User: The target is a bacterial SET domain-containing protein-lysine N-methyltransferase.

Target sequence: MKLTASTLIEIKRVKGKGRGVFARQLIPAGTVFEKVPLLVIPAKEVLECEHGSFLSQYVFEYGRGTVALALGFGSLYNHSFTPNARYDDAGRQVKEFRALRDIQPGEEITINYNGTEDGTDPVEFDVVED

Starting nanobody, numbered sequentially: DVQLVESGGGSVQAGGSLRLSCAASGRTILNLVVAWFRQAPGKEREFVVAIKVLIGSTSYADSVKGRFTISVDNAKDTVYLQMNSLKPEDTAVYYCAAYYAAIGVSPENIYWGLGTQVTVSS

The predicted pose of the binder on its target:
């Protein structure tokens, strides 16, 4: 599999929110605008660290007994209950990020950390800012 | 596994205060998101507040902002919910929930307490 860096997105600092991932140009609905390799890590090393682990803020649940850090910008998207993007597994140790609607140039790209677009899942928490 | 035990529920008149506790065991709460949910009879469970314990970031439902405060005692692996200016609409069973601070946590990997009743009379 060949993966290349996306030219559609960029990191920018957001006042009051830290950093975010933004569209550099129009991203039409349905476009896979980023596809990234995963760094797979034993869950115990990240989630059960006795002194706390900042890495836990960025990993995805992945596989049995493991978590995944999404490379590229994959672990840097901010949360929204009304996201404009979704994430999905895209084969072996790859995540893809897809636009749910047209994303305008300069618009922040957000995902729902609880895995749904509409934010009504009973496991939803407001995910606090960086 | 993480086990959660809520306490501090009870009956209070409108305008009063209660403090709920959620004691965690099995592991440190440092790598957890800990949240409170509530469910009134005949209604769906609703989000109240959450904290990312490690960084201290919090998020509150609009209906409780300014009245409820979440806090943490890391030494006791315990999270508190201070509820002030209580209204009859706050009457519900309050559940503590916790999950690892990771993206896309499946519902089966969320730990729930058994709940504690809060009753606010007018």
């Amino acid at each position: 599999m060949k993966l290349t860096a996306s030219t559609l997105i960029e990191i920018k600092r957001v006042k009051g929110k830290g950093r975010g991932v933004f569209a550099r140009q129009l991203i039409p609905a349905g476009t896979v605008f980023e596809k990234v390799p995963l760094l797979v890590i034993p869950a115990k090393e990240v989630l059960e660290c006795e002194h706390g682990s900042f890495l836990s803020q960025y990993v995805f649940e992945y596989g049995r007994g493991t978590v995944a850090l999404a490379l590229g910008f994959g672990s840097l998207y901010n949360h929204s209950f009304t996201p404009n993007a979704r994430y999905d597994d895209a084969g072996r140790q790859v995540k893809e990020f897809r636009a749910l609607r047209d994303i305008q140039p300069g618009e922040e790209i957000t995902i729902n950390y609880n895995g749904t677009e509409d934010g009504t899942d009973p496991v939803e928490f407001d995910v606090v800012e960086d | 596994d993480v086990q959660l035990v809520e306490s501090g529920g009870g009956s209070v008149q409108a305008g009063g205060s209660l403090r709920l506790s959620c004691a965690a065991s099995g592991r440190t709460i440092l790598n957890l998101v800990v949240a409170w949910f509530r469910q009134a009879p005949g209604k769906e469970r609703e989000f109240v507040v959450a904290i990312k314990v490690l960084i201290g970031s919090t998020s509150y439902a609009d209906s409780v902002k300014g009245r409820f405060t979440i806090s943490v005692d890391n030494a006791k692996d315990t999270v508190y919910l201070q509820m002030n200016s209580l209204k009859p609409e706050d009457t519900a069973v309050y559940y503590c929930a916790a999950y690892y601070a990771a993206i896309g946590v499946s519902p089966e990997n969320i730990y729930w307490g058994l709940g504690t009743q809060v009753t606010v009379s007018s």

Reply: All structures and binding effects discussed here are computed predictions, not measurements.

User: The first trial makes R27W and N31I in the binder's CDR1. Arg27 forms a salt bridge with target Glu48, and Asn31 hydrogen-bonds to the target backbone at Leu47, Cys49 and Ser53. Is this variant a weaker or stronger partner?

Reply: Far weaker, the prediction suggests, with no reliable placement on the target. Tryptophan cannot form the salt bridge, nor isoleucine those hydrogen bonds, so either loss could be responsible.

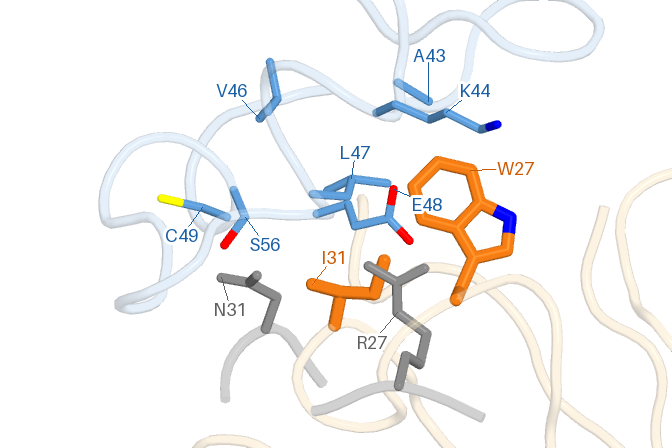
N31I and R27W near target Leu47, Glu48 and Cys49, with old side chains gray, new ones orange and target residues blue. Throughout, dashed lines are the polar contacts of just the one model drawn; only those that persist from model to model count as bonds in the text.

User: Suppose someone swapped in I55M and G104W. Ile55 in CDR2 touches target Phe54, and Gly104 in CDR3 forms a backbone hydrogen bond with target Tyr113. Would that be an upgrade?

Reply: No, a large predicted downgrade, and the binding geometry becomes uncertain. Tryptophan may crowd a close backbone pairing, though methionine could contribute too.

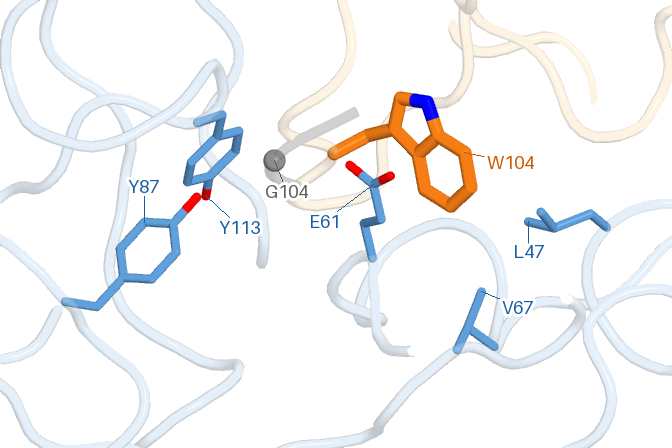
G104W near target Glu61, Tyr87 and Tyr113.

User: Rate N31E with S59Y. Asn31 bonds to the target backbone, while Ser59 in CDR2 only grazes target Asp126 and Val128.

Reply: Very harmful, most likely; no convincing complex is predicted. Like isoleucine, glutamate lacks asparagine's hydrogen-bond donor, which may matter beside backbone carbonyls. The bulky tyrosine is another suspect.

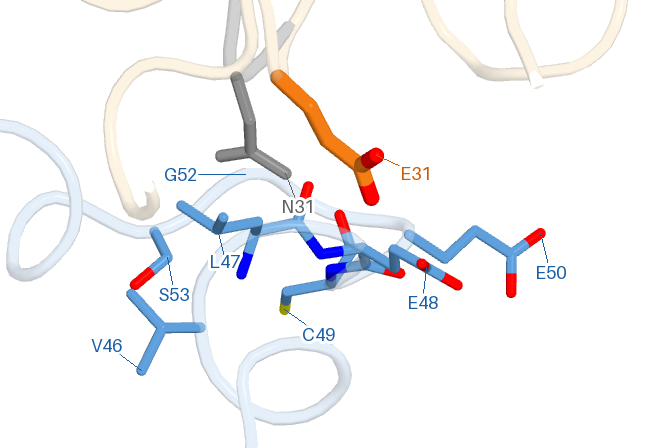
N31E, laid onto the earlier design's pose, near target Leu47, Cys49 and Ser53.

User: In CDR2, Ala50 touches target Phe125, and Leu54 lies against target Gly52, Ser53 and Phe54. With A50D and L54I, would the complex be more or less stable?

Reply: Less stable, by prediction. Ile54 keeps the same partners, but Asp50 makes no lasting contact. Binder Lys52 loses its hydrogen bond to target Gln57, which binder Ile55 now touches. A carboxylate probably suits the aromatic Phe125 poorly.

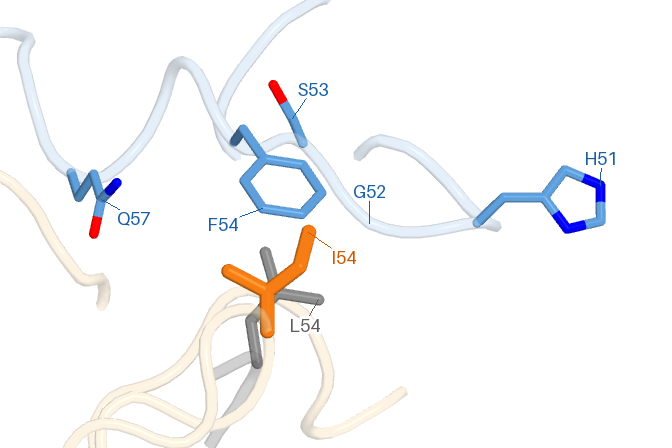
L54I near target Gly52, Ser53 and Phe54.

User: Thr28 in CDR1 touches target Glu50, and Ile110 in CDR3 touches target Val123. Pick the word for T28N with I110P: stronger or weaker?

Reply: Weaker is the prediction, without a trustworthy pose to inspect. Proline might distort CDR3, but its effect cannot be separated from asparagine's.

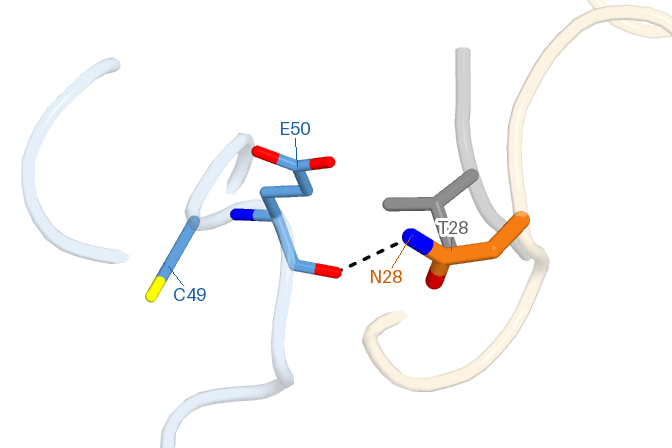
T28N near target Cys49 and Glu50.

User: In CDR3, Tyr99 rests on target Phe125, and Asn109 hydrogen-bonds to target Glu61. Are Y99R and N109H likely to be harmful?

Reply: No, they are predicted to help, and both carry forward into the best design so far. Arg99 still meets Phe125, while His109 keeps the hydrogen bond and also lies against Glu61. Binder Lys52 switches its bond from target Gln57 to the Val128 backbone, and binder Ala50 leaves Phe125. Added positive charge plausibly suits this acidic region.

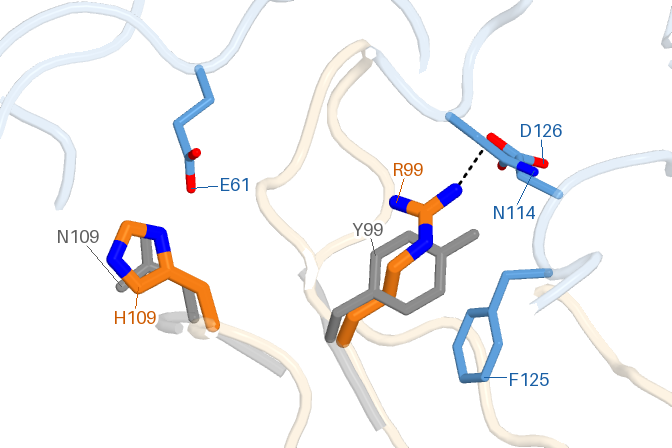
Y99R and N109H near target Glu61, Asn114 and Phe125.

User: In that design's CDR3, Ala101 touches target Ser56, and His109 engages target Glu61. Do A101V and H109N make a weaker or stronger partner?

Reply: Apparently neither, in the prediction, so neither edit is kept. Val101 additionally reaches target Gln57, and Asn109 retains the hydrogen bond. Histidine may be dispensable, unless valine offsets its loss.

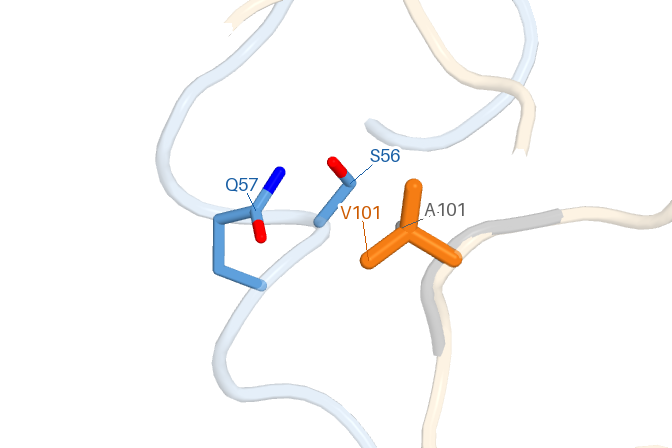
A101V near target Ser56 and Gln57.

User: Suppose K52F and G104I went in. Lys52 bonds to the backbone of target Val128, and Gly104 to that of target Tyr113. An upgrade?

Reply: No, a steep computed downgrade. Phe52 touches target Gln57 instead. Ile104 gives up Tyr113, contacts target Phe60 and Tyr87, and pairs with the Glu61 backbone, while binder Ile103 loses Glu61 and Tyr87. A side chain at 104 seems to push the loop out of register, though the lost lysine bond may also count.

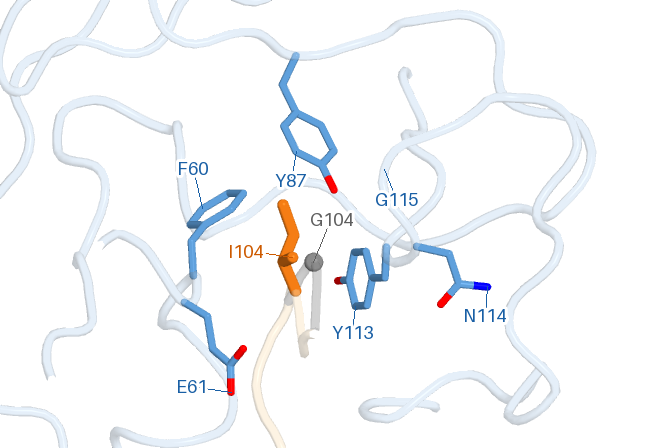
G104I near target Phe60, Glu61, Tyr87 and Tyr113.

User: Rate R99V with S106D. Arg99 touches target Phe125, and Ser106 in CDR3 bonds to target Glu61 through both backbone and side chain.

Reply: Harmful, the prediction indicates. Val99 still touches Phe125, but Asp106 keeps only the backbone bond, and binder Lys52 loses its bond to target Val128. Aspartate probably repels Glu61, and removing arginine makes the binder more negative still.

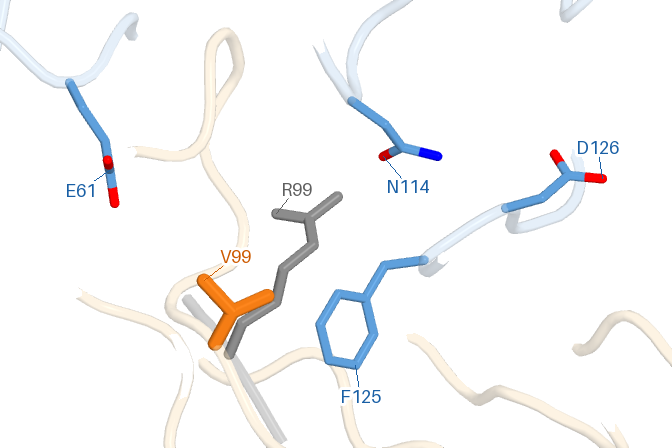
R99V near target Asn114, Phe125 and Asp126.

User: With R99S and G104K, changing the residues that meet target Phe125 and Tyr113, would the complex be more or less stable?

Reply: Much less stable, as modelled, with no dependable docking. Aromatic, branched and charged replacements for Gly104 have all accompanied large losses. That suggests a lack of room, although each came with another edit.

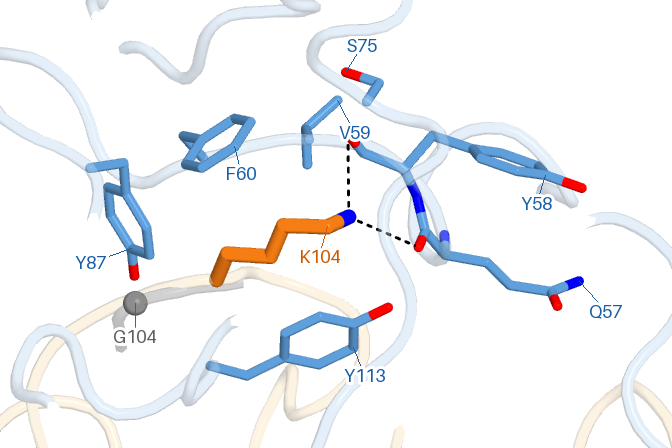
G104K near target Phe60, Tyr87 and Tyr113.

User: Arg99 contacts target Phe125. Ile103 in CDR3 nestles among target Phe60, Tyr87 and Tyr113, pairing its backbone with target Val59 and Glu61. R99Y with I103Q: stronger or weaker?

Reply: Weaker, by computation, and the pose shifts. Gln103 keeps the pairing and bonds to the target's Tyr58 backbone, but loses Tyr87. Tyr99 moves to target Pro122 and Val123, and binder Ala35 and Phe37 leave Phe125 as other residues take over. The aromatic pocket probably prefers a hydrophobic occupant, though the arginine is missing too.

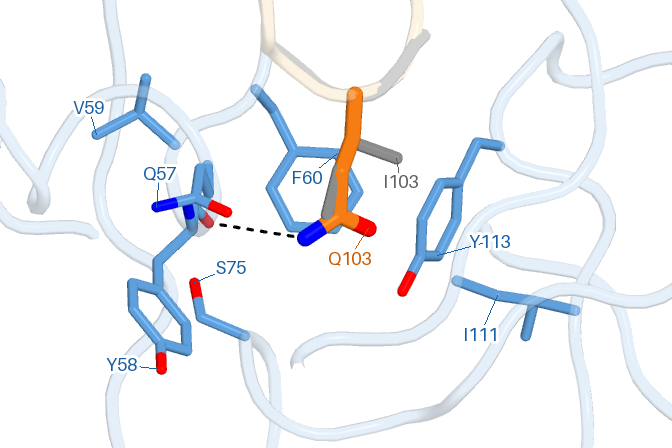
I103Q near target Tyr58, Phe60 and Tyr113.

User: In CDR2, Leu54 covers target Gly52 through Phe54, and Ser57 touches target Val128. Are L54D and S57G likely to be harmful?

Reply: Yes, harm is predicted. Asp54 only brushes target Ser53 and Ser56, and Gly57 hardly reaches Val128. Binder Ser59 gains a hydrogen bond to target Asp126, but binder Asn31 loses its bond to Ser53. Reduced hydrophobic coverage is a plausible cause.

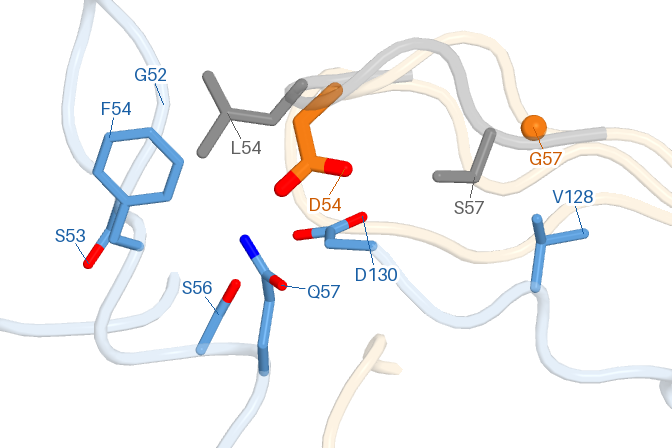
L54D and S57G near target Ser53, Phe54 and Val128.

User: In CDR1, Thr28 touches target Glu50, and Val33 touches target Phe125. Do T28S and V33I make a weaker or stronger partner?

Reply: Stronger, the prediction suggests, and both join the best design so far. Each keeps its partner. Binder Asn31 gains bonds to the target backbone at Val46 and His51, loses the one at Cys49, and touches Ser56, while binder Ala97 leaves Phe125. Isoleucine may fill space better, or serine may let the loop settle.

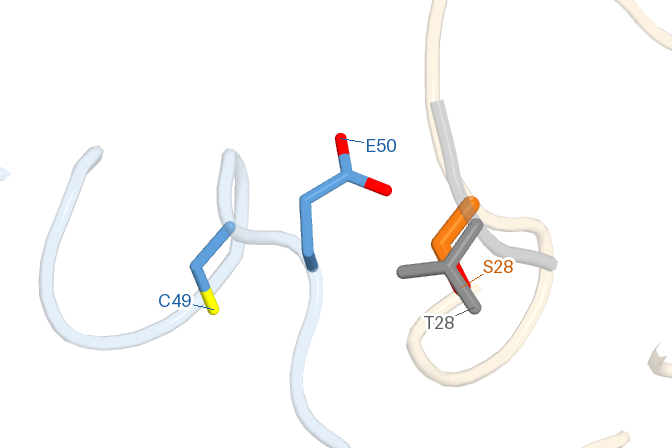
T28S near target Cys49 and Glu50.

User: In this design, Ser59 hydrogen-bonds to target Asp126, and His109 to target Glu61. Would swapping in S59G and H109F be an upgrade?

Reply: No, a major predicted downgrade, leaving the placement unresolved. Unlike the serine, histidine and asparagine seen at these sites, neither replacement offers a side-chain hydrogen bond to the acidic partners, which may explain it.

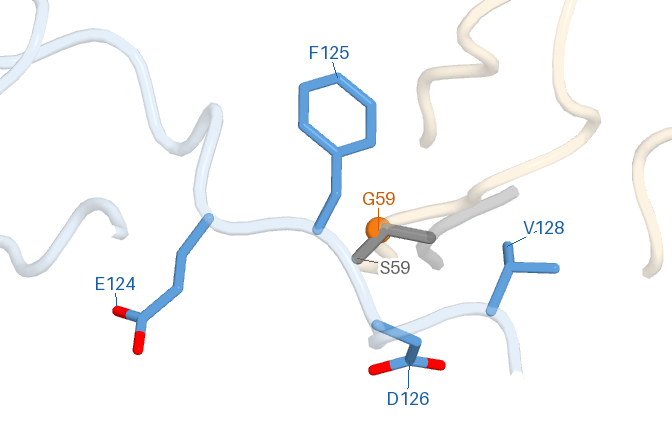
S59G near target Phe125, Asp126 and Val128.

User: Rate L30V with V105T. Leu30 in CDR1 touches target His51 and Gly52, and Val105 in CDR3 touches target Glu61.

Reply: Most likely neutral for predicted binding, so neither is kept. Val30 retains only Gly52, and Thr105 scarcely meets Glu61. Binder Tyr100 gains a hydrogen bond to target Glu48, while binder Asn31 loses one to Leu47. These small changes may cancel.

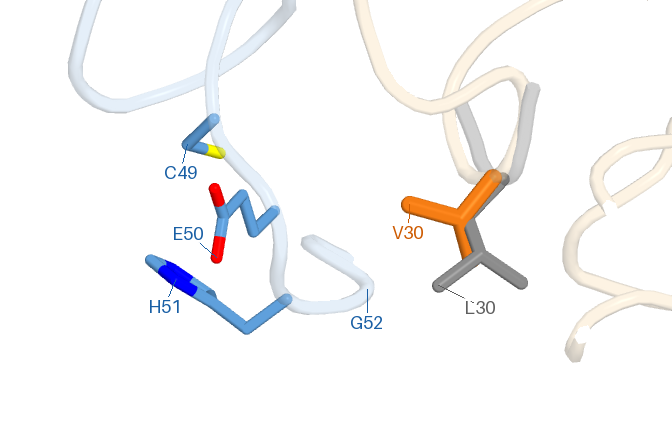
L30V near target His51 and Gly52.

User: Which design is best overall, and what does this target want?

Reply: The best carries T28S, V33I, Y99R and N109H. Its predicted binding is far better than the start's, with moderate confidence in the interface.

Final sequence: DVQLVESGGGSVQAGGSLRLSCAASGRSILNLIVAWFRQAPGKEREFVVAIKVLIGSTSYADSVKGRFTISVDNAKDTVYLQMNSLKPEDTAVYYCAARYAAIGVSPEHIYWGLGTQVTVSS

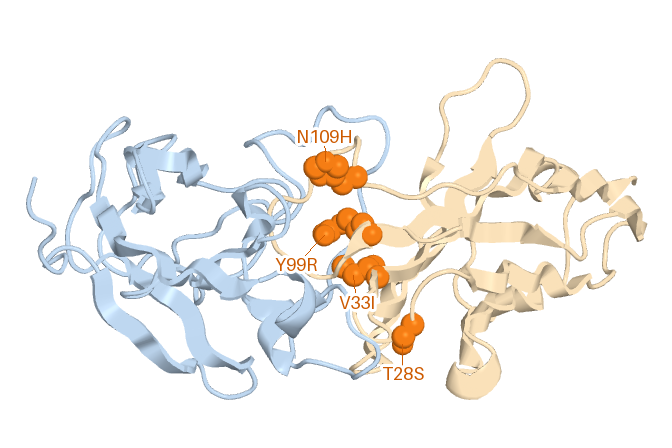
The whole final complex, with the target pale blue, the binder pale orange and side chains that differ from the start as orange spheres.

Since edits came in pairs, individual preferences are inferred. The predictions favor a CDR3 whose backbone pairs with the target, with hydrophobic Ile103 among target Phe60, Tyr87 and Tyr113, followed by glycine at 104. Target Glu61 suits hydrogen-bond donors: serine at binder 106, and histidine or asparagine at 109.

Elsewhere, they favor binder Asn31 against the target backbone from Val46 to Ser53, and hydrophobic binder residues 54 and 55 over target Phe54. Binder Ile33, Ala35, Phe37, Arg99 and Ile110 surround target Phe125, while binder Lys52 and Ser59 bond to target Val128 and Asp126.

They disfavor bulk at binder 104, acidic residues at 31, 50, 54 or 106, and removing the hydrogen-bond donors that face the target's carboxylates and backbone.